# Substitutions in a minibinder against an Actinoalloteichus helix-turn-helix regulator

The starting design is an 84-residue, three-helix minibinder, and its target is a helix-turn-helix transcriptional regulator from Actinoalloteichus, possibly just one domain of that protein. All structures and effects on binding described here come from a model, and none has been measured.

Target: MTVSDSESWTIAEALNRLIDDYKERTGQPKLSIRALTRQMRSDGVTISHGTLQNLVNGSHGNPGRELQNSLARFFGVSPVYFDAPPTSLEVEVMGRFADLSPERQEAVLQLINDLHAEEHPPGETGDYRPR

Starting design: MTEAERRAILHLMIRYGFYMVNQIEELDSSPASKALVREFRRRAVEVFFALENGDPIDAEIYNRFSELVKRVYHAYKAALRAAA

Backbone model:
């Protein structure tokens, strides 16, 4: 299995795990997708049977933010539960940023703003900027 | 730091923090790590819904959550090192 294949099935795996846990803790081991949809709608989740089935089968794209939040609330998990896994580099960059003091975090953001402004000077011409 | 910057960075910290605590939970079953994982998950959900509700995010809220993410990051790195 390639990394991209693994990532494309992450949402379906996550949702199936939540559904299995829900069936167990509510004592509904034979709960159908149709019956689950009815329970979700009764609890205020806007979802069709077909949409839920396609998400479970892995044939639907990522659900929109509002649907993700509603699913998370229904199953009692974090709203970010359905986000694609970040890369290890992304995690390291954010972790290092969080490890900085508040003053250093602000300095990093200011540096980004300053460098961006240098590359896009207000006068448009930048006649005096050496290459 | 502007409030808009705080809100944007908090969304990222929540996402990457959940990844890190999931890894800690997989790799380290110590009571200290379990307690940290629970603390992060509870606080992250609270901060996430504050963001969604449009609640003001001041520097104190941001800095306290950033400190929690720092603790998570250190535990995450330690868990990876121990598993290597």
């Amino acid at each position: 299995m390639t990394v991209s294949d693994s990532e494309s099935w992450t949402i379906a795996e996550a949702l199936n795990r939540l559904i299995d846990d829900y069936k167990e803790r509510t004592g509904q081991p034979k709960l159908s997708i149709r019956a689950l949809t009815r329970q979700m709608r009764s609890d205020g989740v806007t979802i069709s049977h077909g949409t839920l089935q396609n998400l479970v089968n892995g044939s639907h794209g990522n659900p929109g933010r509002e649907l993700q939040n509603s699913l998370a609330r229904f199953f009692g998990v974090s709203p970010v539960y359905f986000d694609a896994p970040p890369t290890s580099l992304e995690v390291e960059v954010m972790g290092r940023f969080a490890d900085l003091s508040p003053e250093r975090q602000e300095a990093v953001l200011q540096l980004i703003n300053d460098l961006h402004a240098e590359e896009h000077p207000p006068g448009e011409t930048g006649d005096y900027r050496p290459r | 730091m502007t409030e808009a910057e705080r809100r944007a960075i908090l969304h990222l910290m929540i996402r990457y923090g959940f990844y890190m605590v999931n890894q800690i939970e997989e790799l380290d079953s110590s009571p200290a790590s379990k307690a940290l994982v629970r603390e992060f998950r509870r606080r992250a959900v609270e901060v996430f819904f504050a963001l969604e509700n449009g609640d003001p995010i001041d520097a104190e809220i941001y800095n306290r959550f950033s400190e929690l993410v720092k603790r998570v990051y250190h535990a995450y790195k330690a868990a990876l090192r121990a598993a290597a």

Binder helix 1 lays I9, L12, M13, Y16, Y19 and M20 along a largely nonpolar strip of the target that includes P86, V91, M94, F97, A98 and L109. Helix 3 runs alongside and adds polar contacts: Y62 and S66 hydrogen-bond to target Q105, while K70 and K77 form salt bridges with target D99 and E92. Helix 2 touches target P79 and R73 through F48 and F49. Every substitution below is in the binder, and each variant is made from, and compared with, the best design so far.

1. M13L/F49W is predicted to leave binding about the same. In helix 1, M13 packs against target M94, F97 and A98, whereas the shorter leucine only grazes M94 and A98. In helix 2, tryptophan rests on target R73 as phenylalanine does. Binder Y16 gains a contact with target V91, which may offset the looser packing. The starting design is kept.

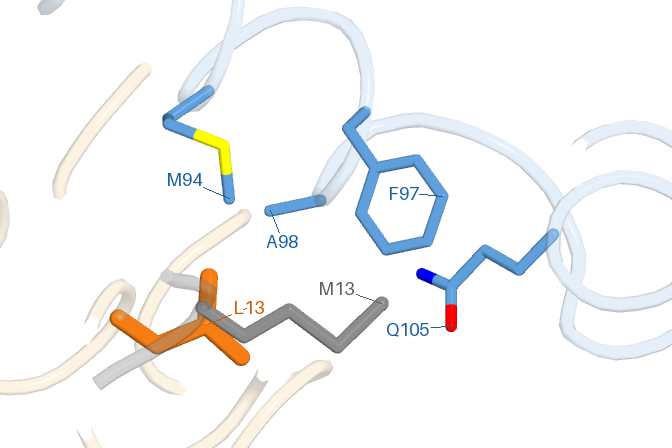
M13L near target M94, F97 and A98, with the old side chain gray, the new one orange and target residues blue. Dashes in these pictures mark polar contacts in a single prediction; some don't hold up in repeat predictions, and the text doesn't count them.

2. For V45L/Y73D, the predicted effect is neutral. Leucine extends from helix 2 to target P79, where valine makes no steady contact. In helix 3, aspartate touches only target G95, giving up tyrosine's hydrogen bond to E92 and its packing on E92, R96 and D99. A gain may be masking a loss, but the pair cannot show this. Neither substitution is kept.

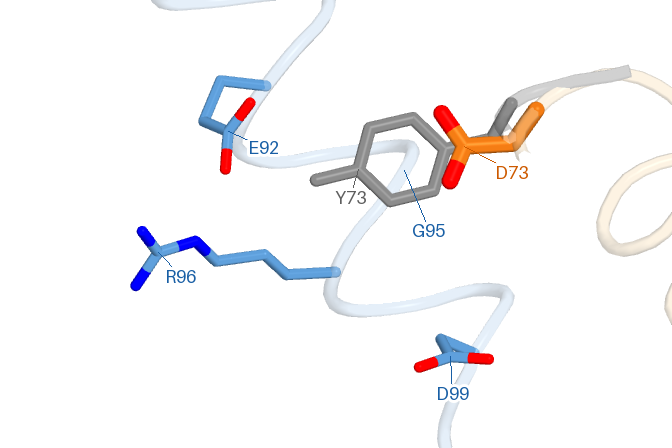
Y73D with target E92, G95, R96 and D99.

3. E5D/Y73W is predicted to boost binding. Tryptophan lies over target V91, E92, G95 and D99, trading the hydrogen bond to E92 and the contact with R96 for a reach to V91. Glycine leaves room on a helix surface, which plausibly suits a flat ring. In helix 1, D5 loses glutamate's faint contacts with target L109 and N113. Neither substitution can take the credit alone, and both are carried forward.

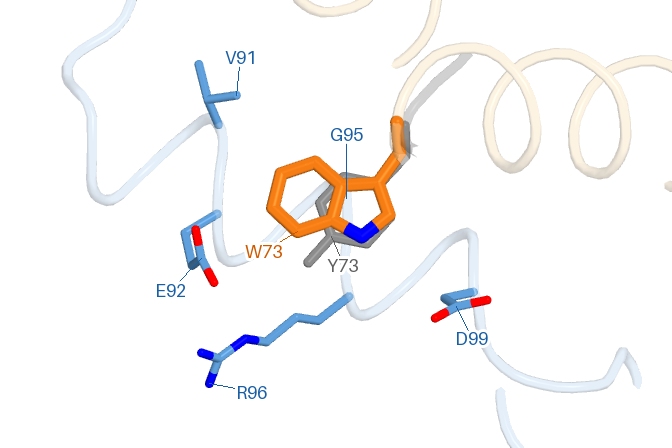
Y73W with target V91, E92, G95, R96 and D99.

4. The predicted effect of G17D/F48I is negative. Isoleucine at 48 packs on target V77 and S78 in place of phenylalanine's contact with P79. Binder position 17 has no steady target contact as either residue, although a larger, charged side chain could disturb the binder's own packing. The contacts do not identify the cause, and the variant is dropped.

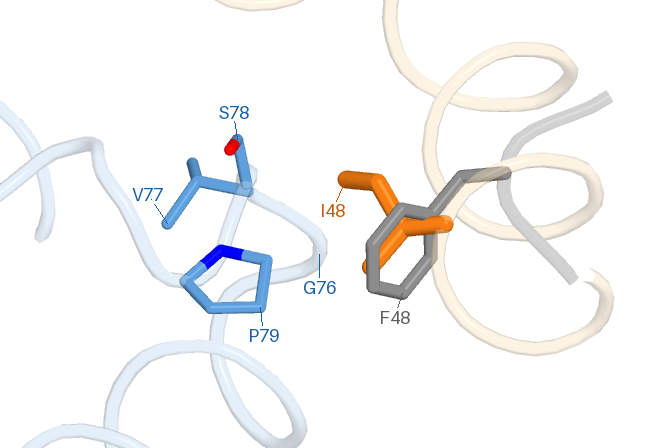
F48I beside target G76, V77, S78 and P79.

5. M20D is predicted to diminish binding. Methionine in helix 1 packs on target V91, which the short, charged aspartate scarcely reaches. Binder M13 also loses target M94, and a new salt bridge from binder E26 to target R17 does not compensate. This part of the strip appears to need a nonpolar partner, so M20 stays.

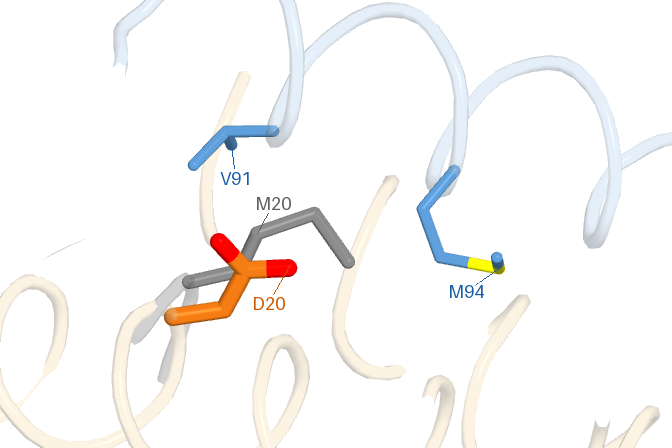
M20D with target V91 and M94.

6. W73F makes little difference to predicted binding. Phenylalanine still covers target E92 and G95, gaining R96 while losing V91 and D99, and binder H74 now packs on D99. A smaller aromatic ring seems to serve about as well here. W73 is retained.

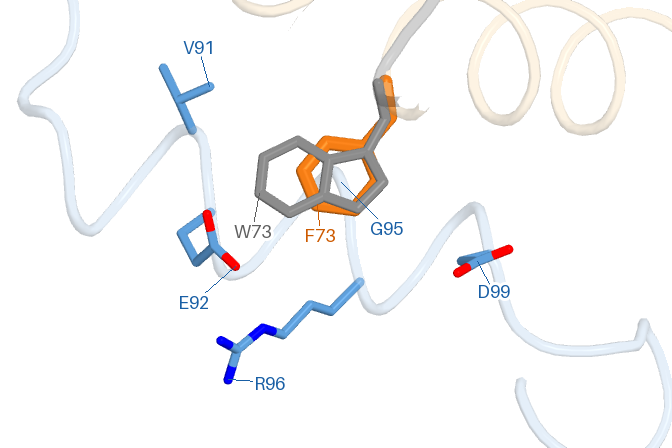
W73F with target V91, E92, G95, R96 and D99.

7. With M1I/Y19F, the predicted effect is negative. Isoleucine at the binder's N-terminus keeps target E106 and L109 but loses Q105. In helix 1, phenylalanine packs on target P85, P86 and V91 just as tyrosine does. Either the shorter terminal side chain or the missing hydroxyl could be responsible, and neither substitution is kept.

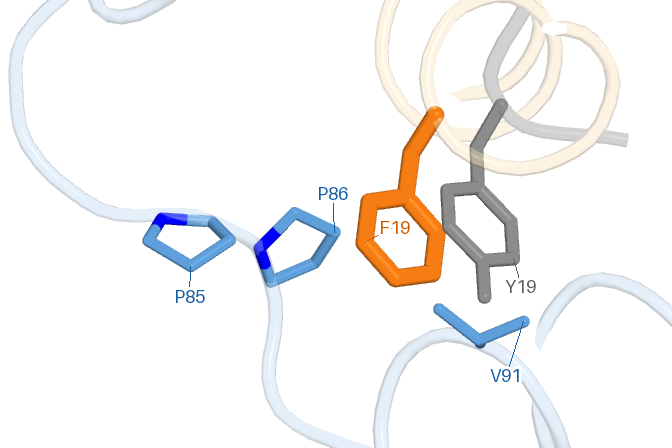
Y19F against target P85, P86 and V91.

8. R15H has a positive predicted effect. Histidine in helix 1 keeps arginine's packing on target V80 but loses its hydrogen bond to the A84 backbone. The binder shifts: F18 settles on target V77 and Y81, and N22 on target R17, while M13 and F48 lose target M94 and P79. The compact side chain probably permits a closer fit against the target loop. This becomes the best design so far.

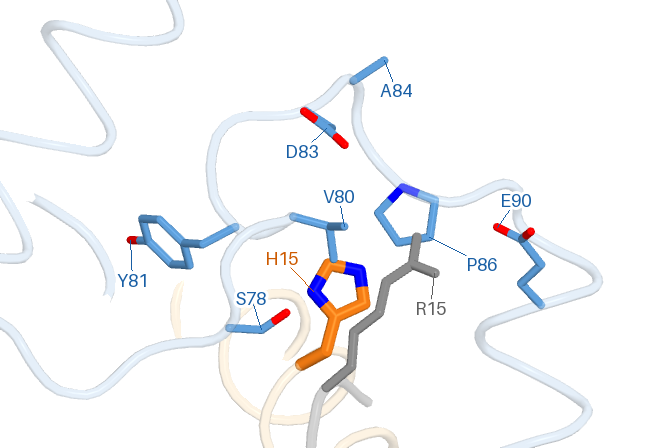
R15H among target S78, V80, Y81, A84 and P86.

9. N22D is predicted to boost binding. Asparagine in helix 1 already contacts target R17 and hydrogen-bonds to target Y81. Aspartate, almost identical in shape, keeps the Y81 bond and forms a salt bridge with R17, the likely source of the gain. Binder E26 gives up its own bridge to R17, and M13 regains target M94. D22 is carried forward.

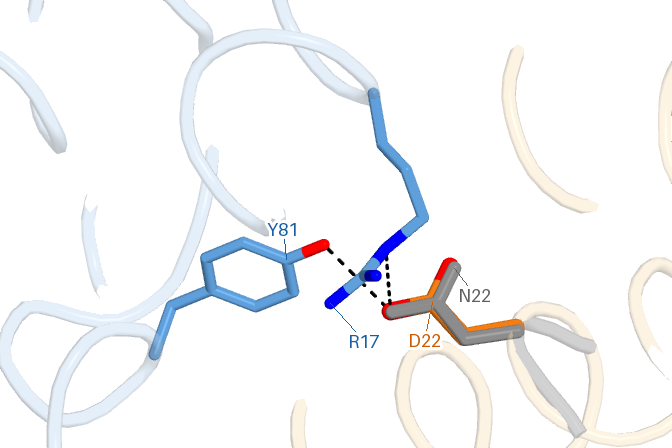
N22D with target R17 and Y81.

10. Predicted binding is essentially unchanged by R43K. Neither side chain at this helix 2 position makes steady contact with the target, and the charge is conserved. Binder M13 slips off target M94 with no evident cost. R43 stays.

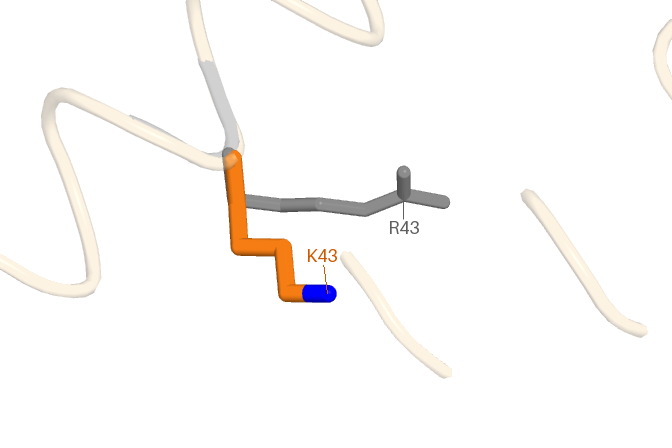
R43K, with no target residue close enough to be drawn.

11. E25K/V45S is predicted to diminish binding sharply. In helix 2, V45 packs on target R25, whereas the small, polar serine only brushes target G76. In helix 1, lysine loses glutamate's marginal contact with target R17. Binder R38 also comes off target E24, although R41 gains a salt bridge with target D21. Lost packing and reversed charge may both contribute, and the variant is dropped.

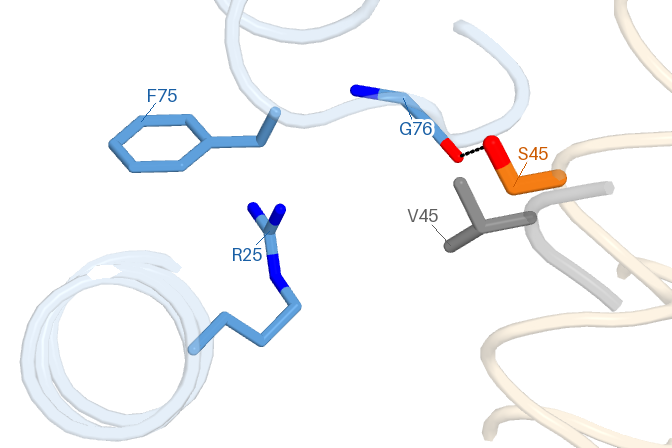
V45S near target R25, F75 and G76.

12. The predicted effect of K70Q/W73Q is strongly negative. In helix 3, K70 and W73 together cover target V91, E92, G95 and D99. The glutamines instead hydrogen-bond to the target backbone, Q70 at A98 and L100 and Q73 at G95, where it also packs. The binder shifts, with Y16 leaving target P86 and E90, and Y19 leaving P85. The new bonds apparently cannot replace the lost packing, and neither substitution is kept.

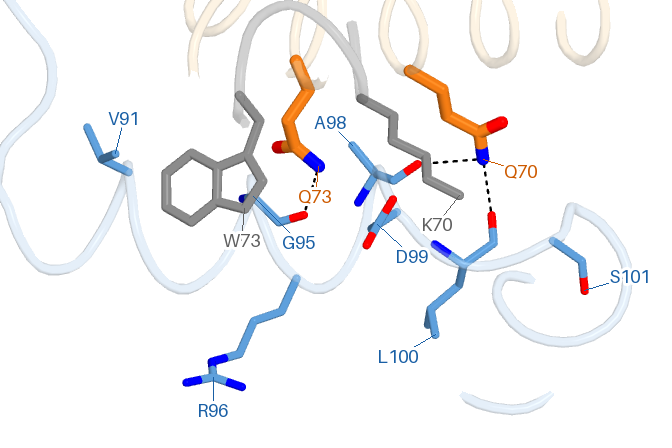
K70Q/W73Q with target V91, G95, A98, D99 and L100.

13. F49R also has a large negative predicted effect. Phenylalanine in helix 2 packs on target G76, while arginine hydrogen-bonds to the backbone of target R73 and F74. Losing a flat, nonpolar cover over the glycine probably costs more than these bonds return, and a positive charge near R73 may add to the penalty. F49 stays.

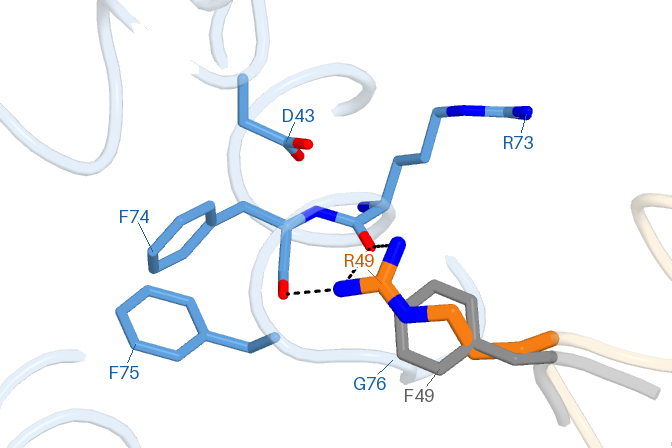
F49R beside target R73, F74, F75 and G76.

14. W73Y, which restores the starting residue, is predicted to be neutral. Tyrosine recovers the hydrogen bond to target E92 and packs on E92, G95 and R96. Tryptophan, phenylalanine and tyrosine thus look broadly interchangeable, which cautions against assigning the gain in variant 3 to tryptophan alone. W73 is retained.

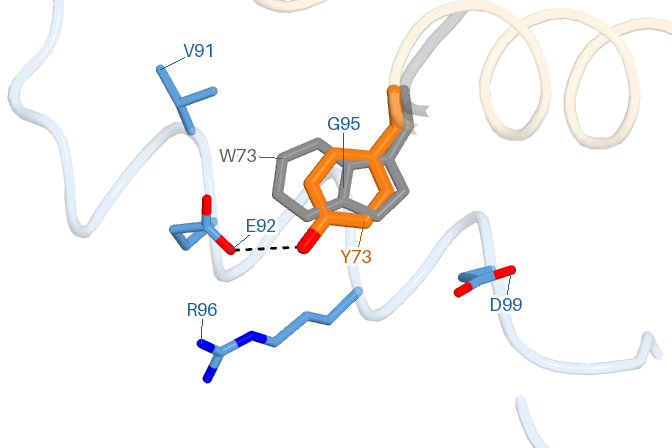
W73Y with target V91, E92, G95, R96 and D99.

15. Y19H/E25R leaves predicted binding about where it is. Histidine keeps target P86 but loses P85 and V91. The new arginine at binder position 25 forms salt bridges with target D21 and E24, while binder R38 loses its bridge to E24. Gains and losses along helix 1 may cancel, and the variant is not adopted.

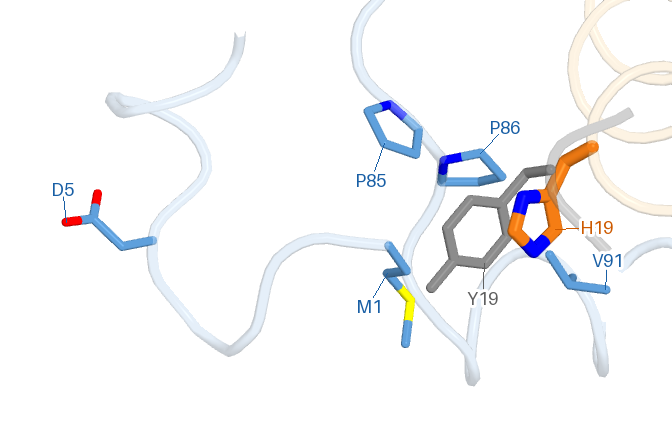
Y19H with target P85, P86 and V91.

16. Y19M/Y62H is predicted to diminish binding greatly. Methionine keeps target P86 and V91 but loses P85, and in helix 3 the shorter histidine loses tyrosine's hydrogen bond to target Q105. The binder shifts, taking H15 off target V80 and F18 off V77 and Y81. Undoing this loop packing is a plausible cause, though it cannot be traced to either substitution. Both tyrosines stay.

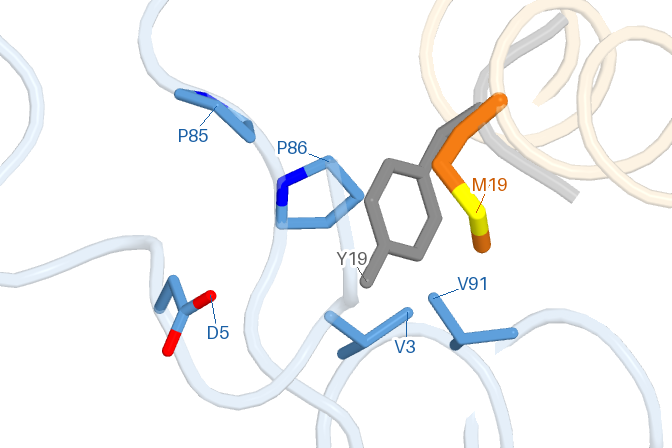
Y19M with target P85, P86 and V91.

17. For E26R, the predicted effect is strongly negative. E26 in helix 1 has no steady target contact at this stage, but arginine places a positive charge close to target R17, the partner of binder D22. Repulsion is the likely explanation, even though binder R41 no longer sits near R17. A position can therefore matter without touching the target, and E26 stays.

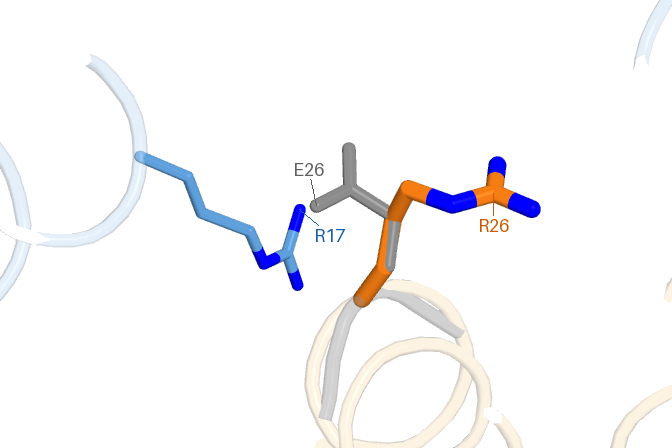
E26R near target R17, with the old binder laid onto the new pose.

18. L12P causes no appreciable change in predicted binding. Proline packs on target M94, as leucine does. It also lacks the backbone NH that a helix needs for hydrogen bonding, so this tolerance in a model is weak evidence that helix 1 would be unharmed. L12 is retained.

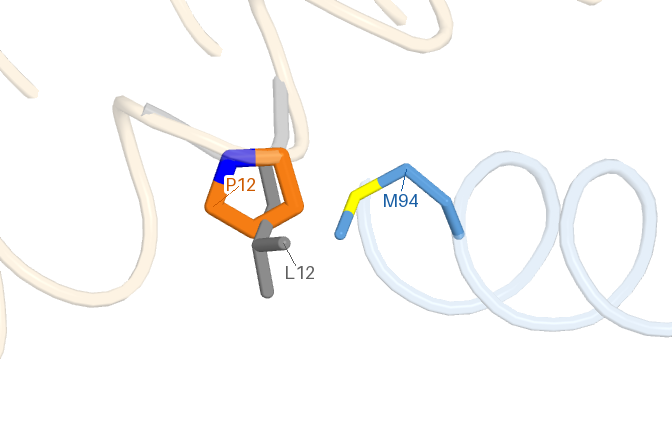
L12P against target M94.

19. E25K on its own is predicted to diminish binding. Lysine gives up the faint contact with target R17 and forms a salt bridge with target E24, but binder V45 and F49 lose their packing on target R25 and G76. Since arginine is tolerated here in variant 15, alongside Y19H, disturbed helix 2 packing is a better inference than charge alone. The larger loss in variant 11 suggests that V45S adds a cost of its own. E25 stays.

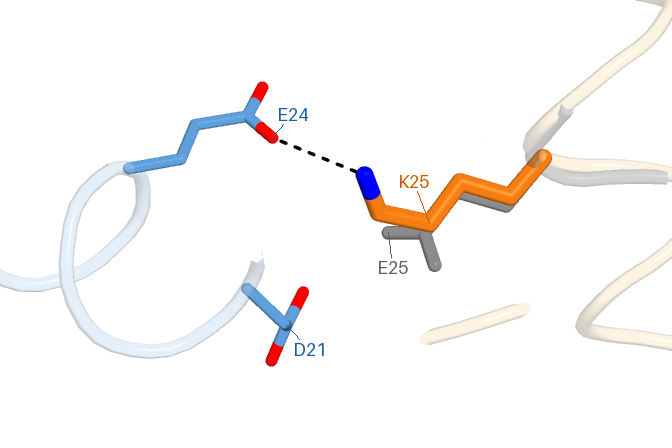
E25K near target D21 and E24, with the old binder laid onto the new pose.

The best design overall is variant 9, which carries E5D/R15H/N22D/Y73W. It is predicted to bind far better than the starting design, and its interface is modelled with confidence.

Final design: MTEADRRAILHLMIHYGFYMVDQIEELDSSPASKALVREFRRRAVEVFFALENGDPIDAEIYNRFSELVKRVWHAYKAALRAAA

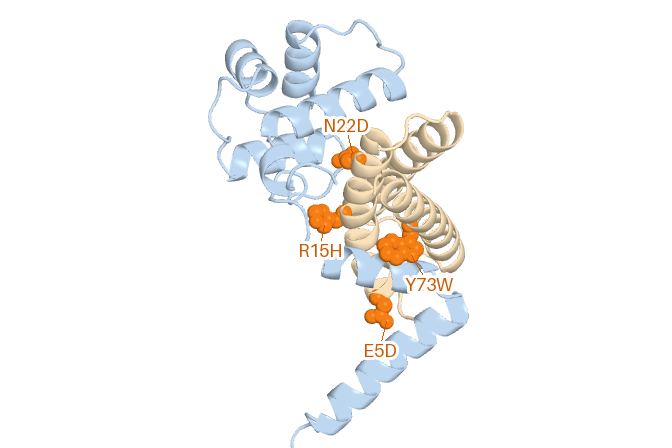
The final complex, with the target pale blue, the binder pale orange and side chains that differ from the start as orange spheres.

Against this target, the predictions favor nonpolar and aromatic side chains at binder positions 9, 12, 13, 16, 19 and 20, covering the target strip from P85 to L109. A compact histidine at 15 goes with F18 packing on target V77 and Y81, and aspartate at 22 suits target R17 and Y81 together. Helix 2 contributes nonpolar packing through V45, F48 and F49, flanked by salt bridges from R38 and E52 to target E24 and R73. In helix 3, any of the aromatic rings tried at 73 can cover target G95, while Y62, S66, H74 and K77 provide polar partners for target Q105, D99 and E92.

The predictions disfavor aspartate at 20, lysine at 25, and arginine at 26 or 49. They also discourage replacing K70 and W73 together with glutamine, or Y19 and Y62 together with methionine and histidine. Across these variants, a new hydrogen bond or salt bridge looks most useful when it leaves the surrounding packing in place.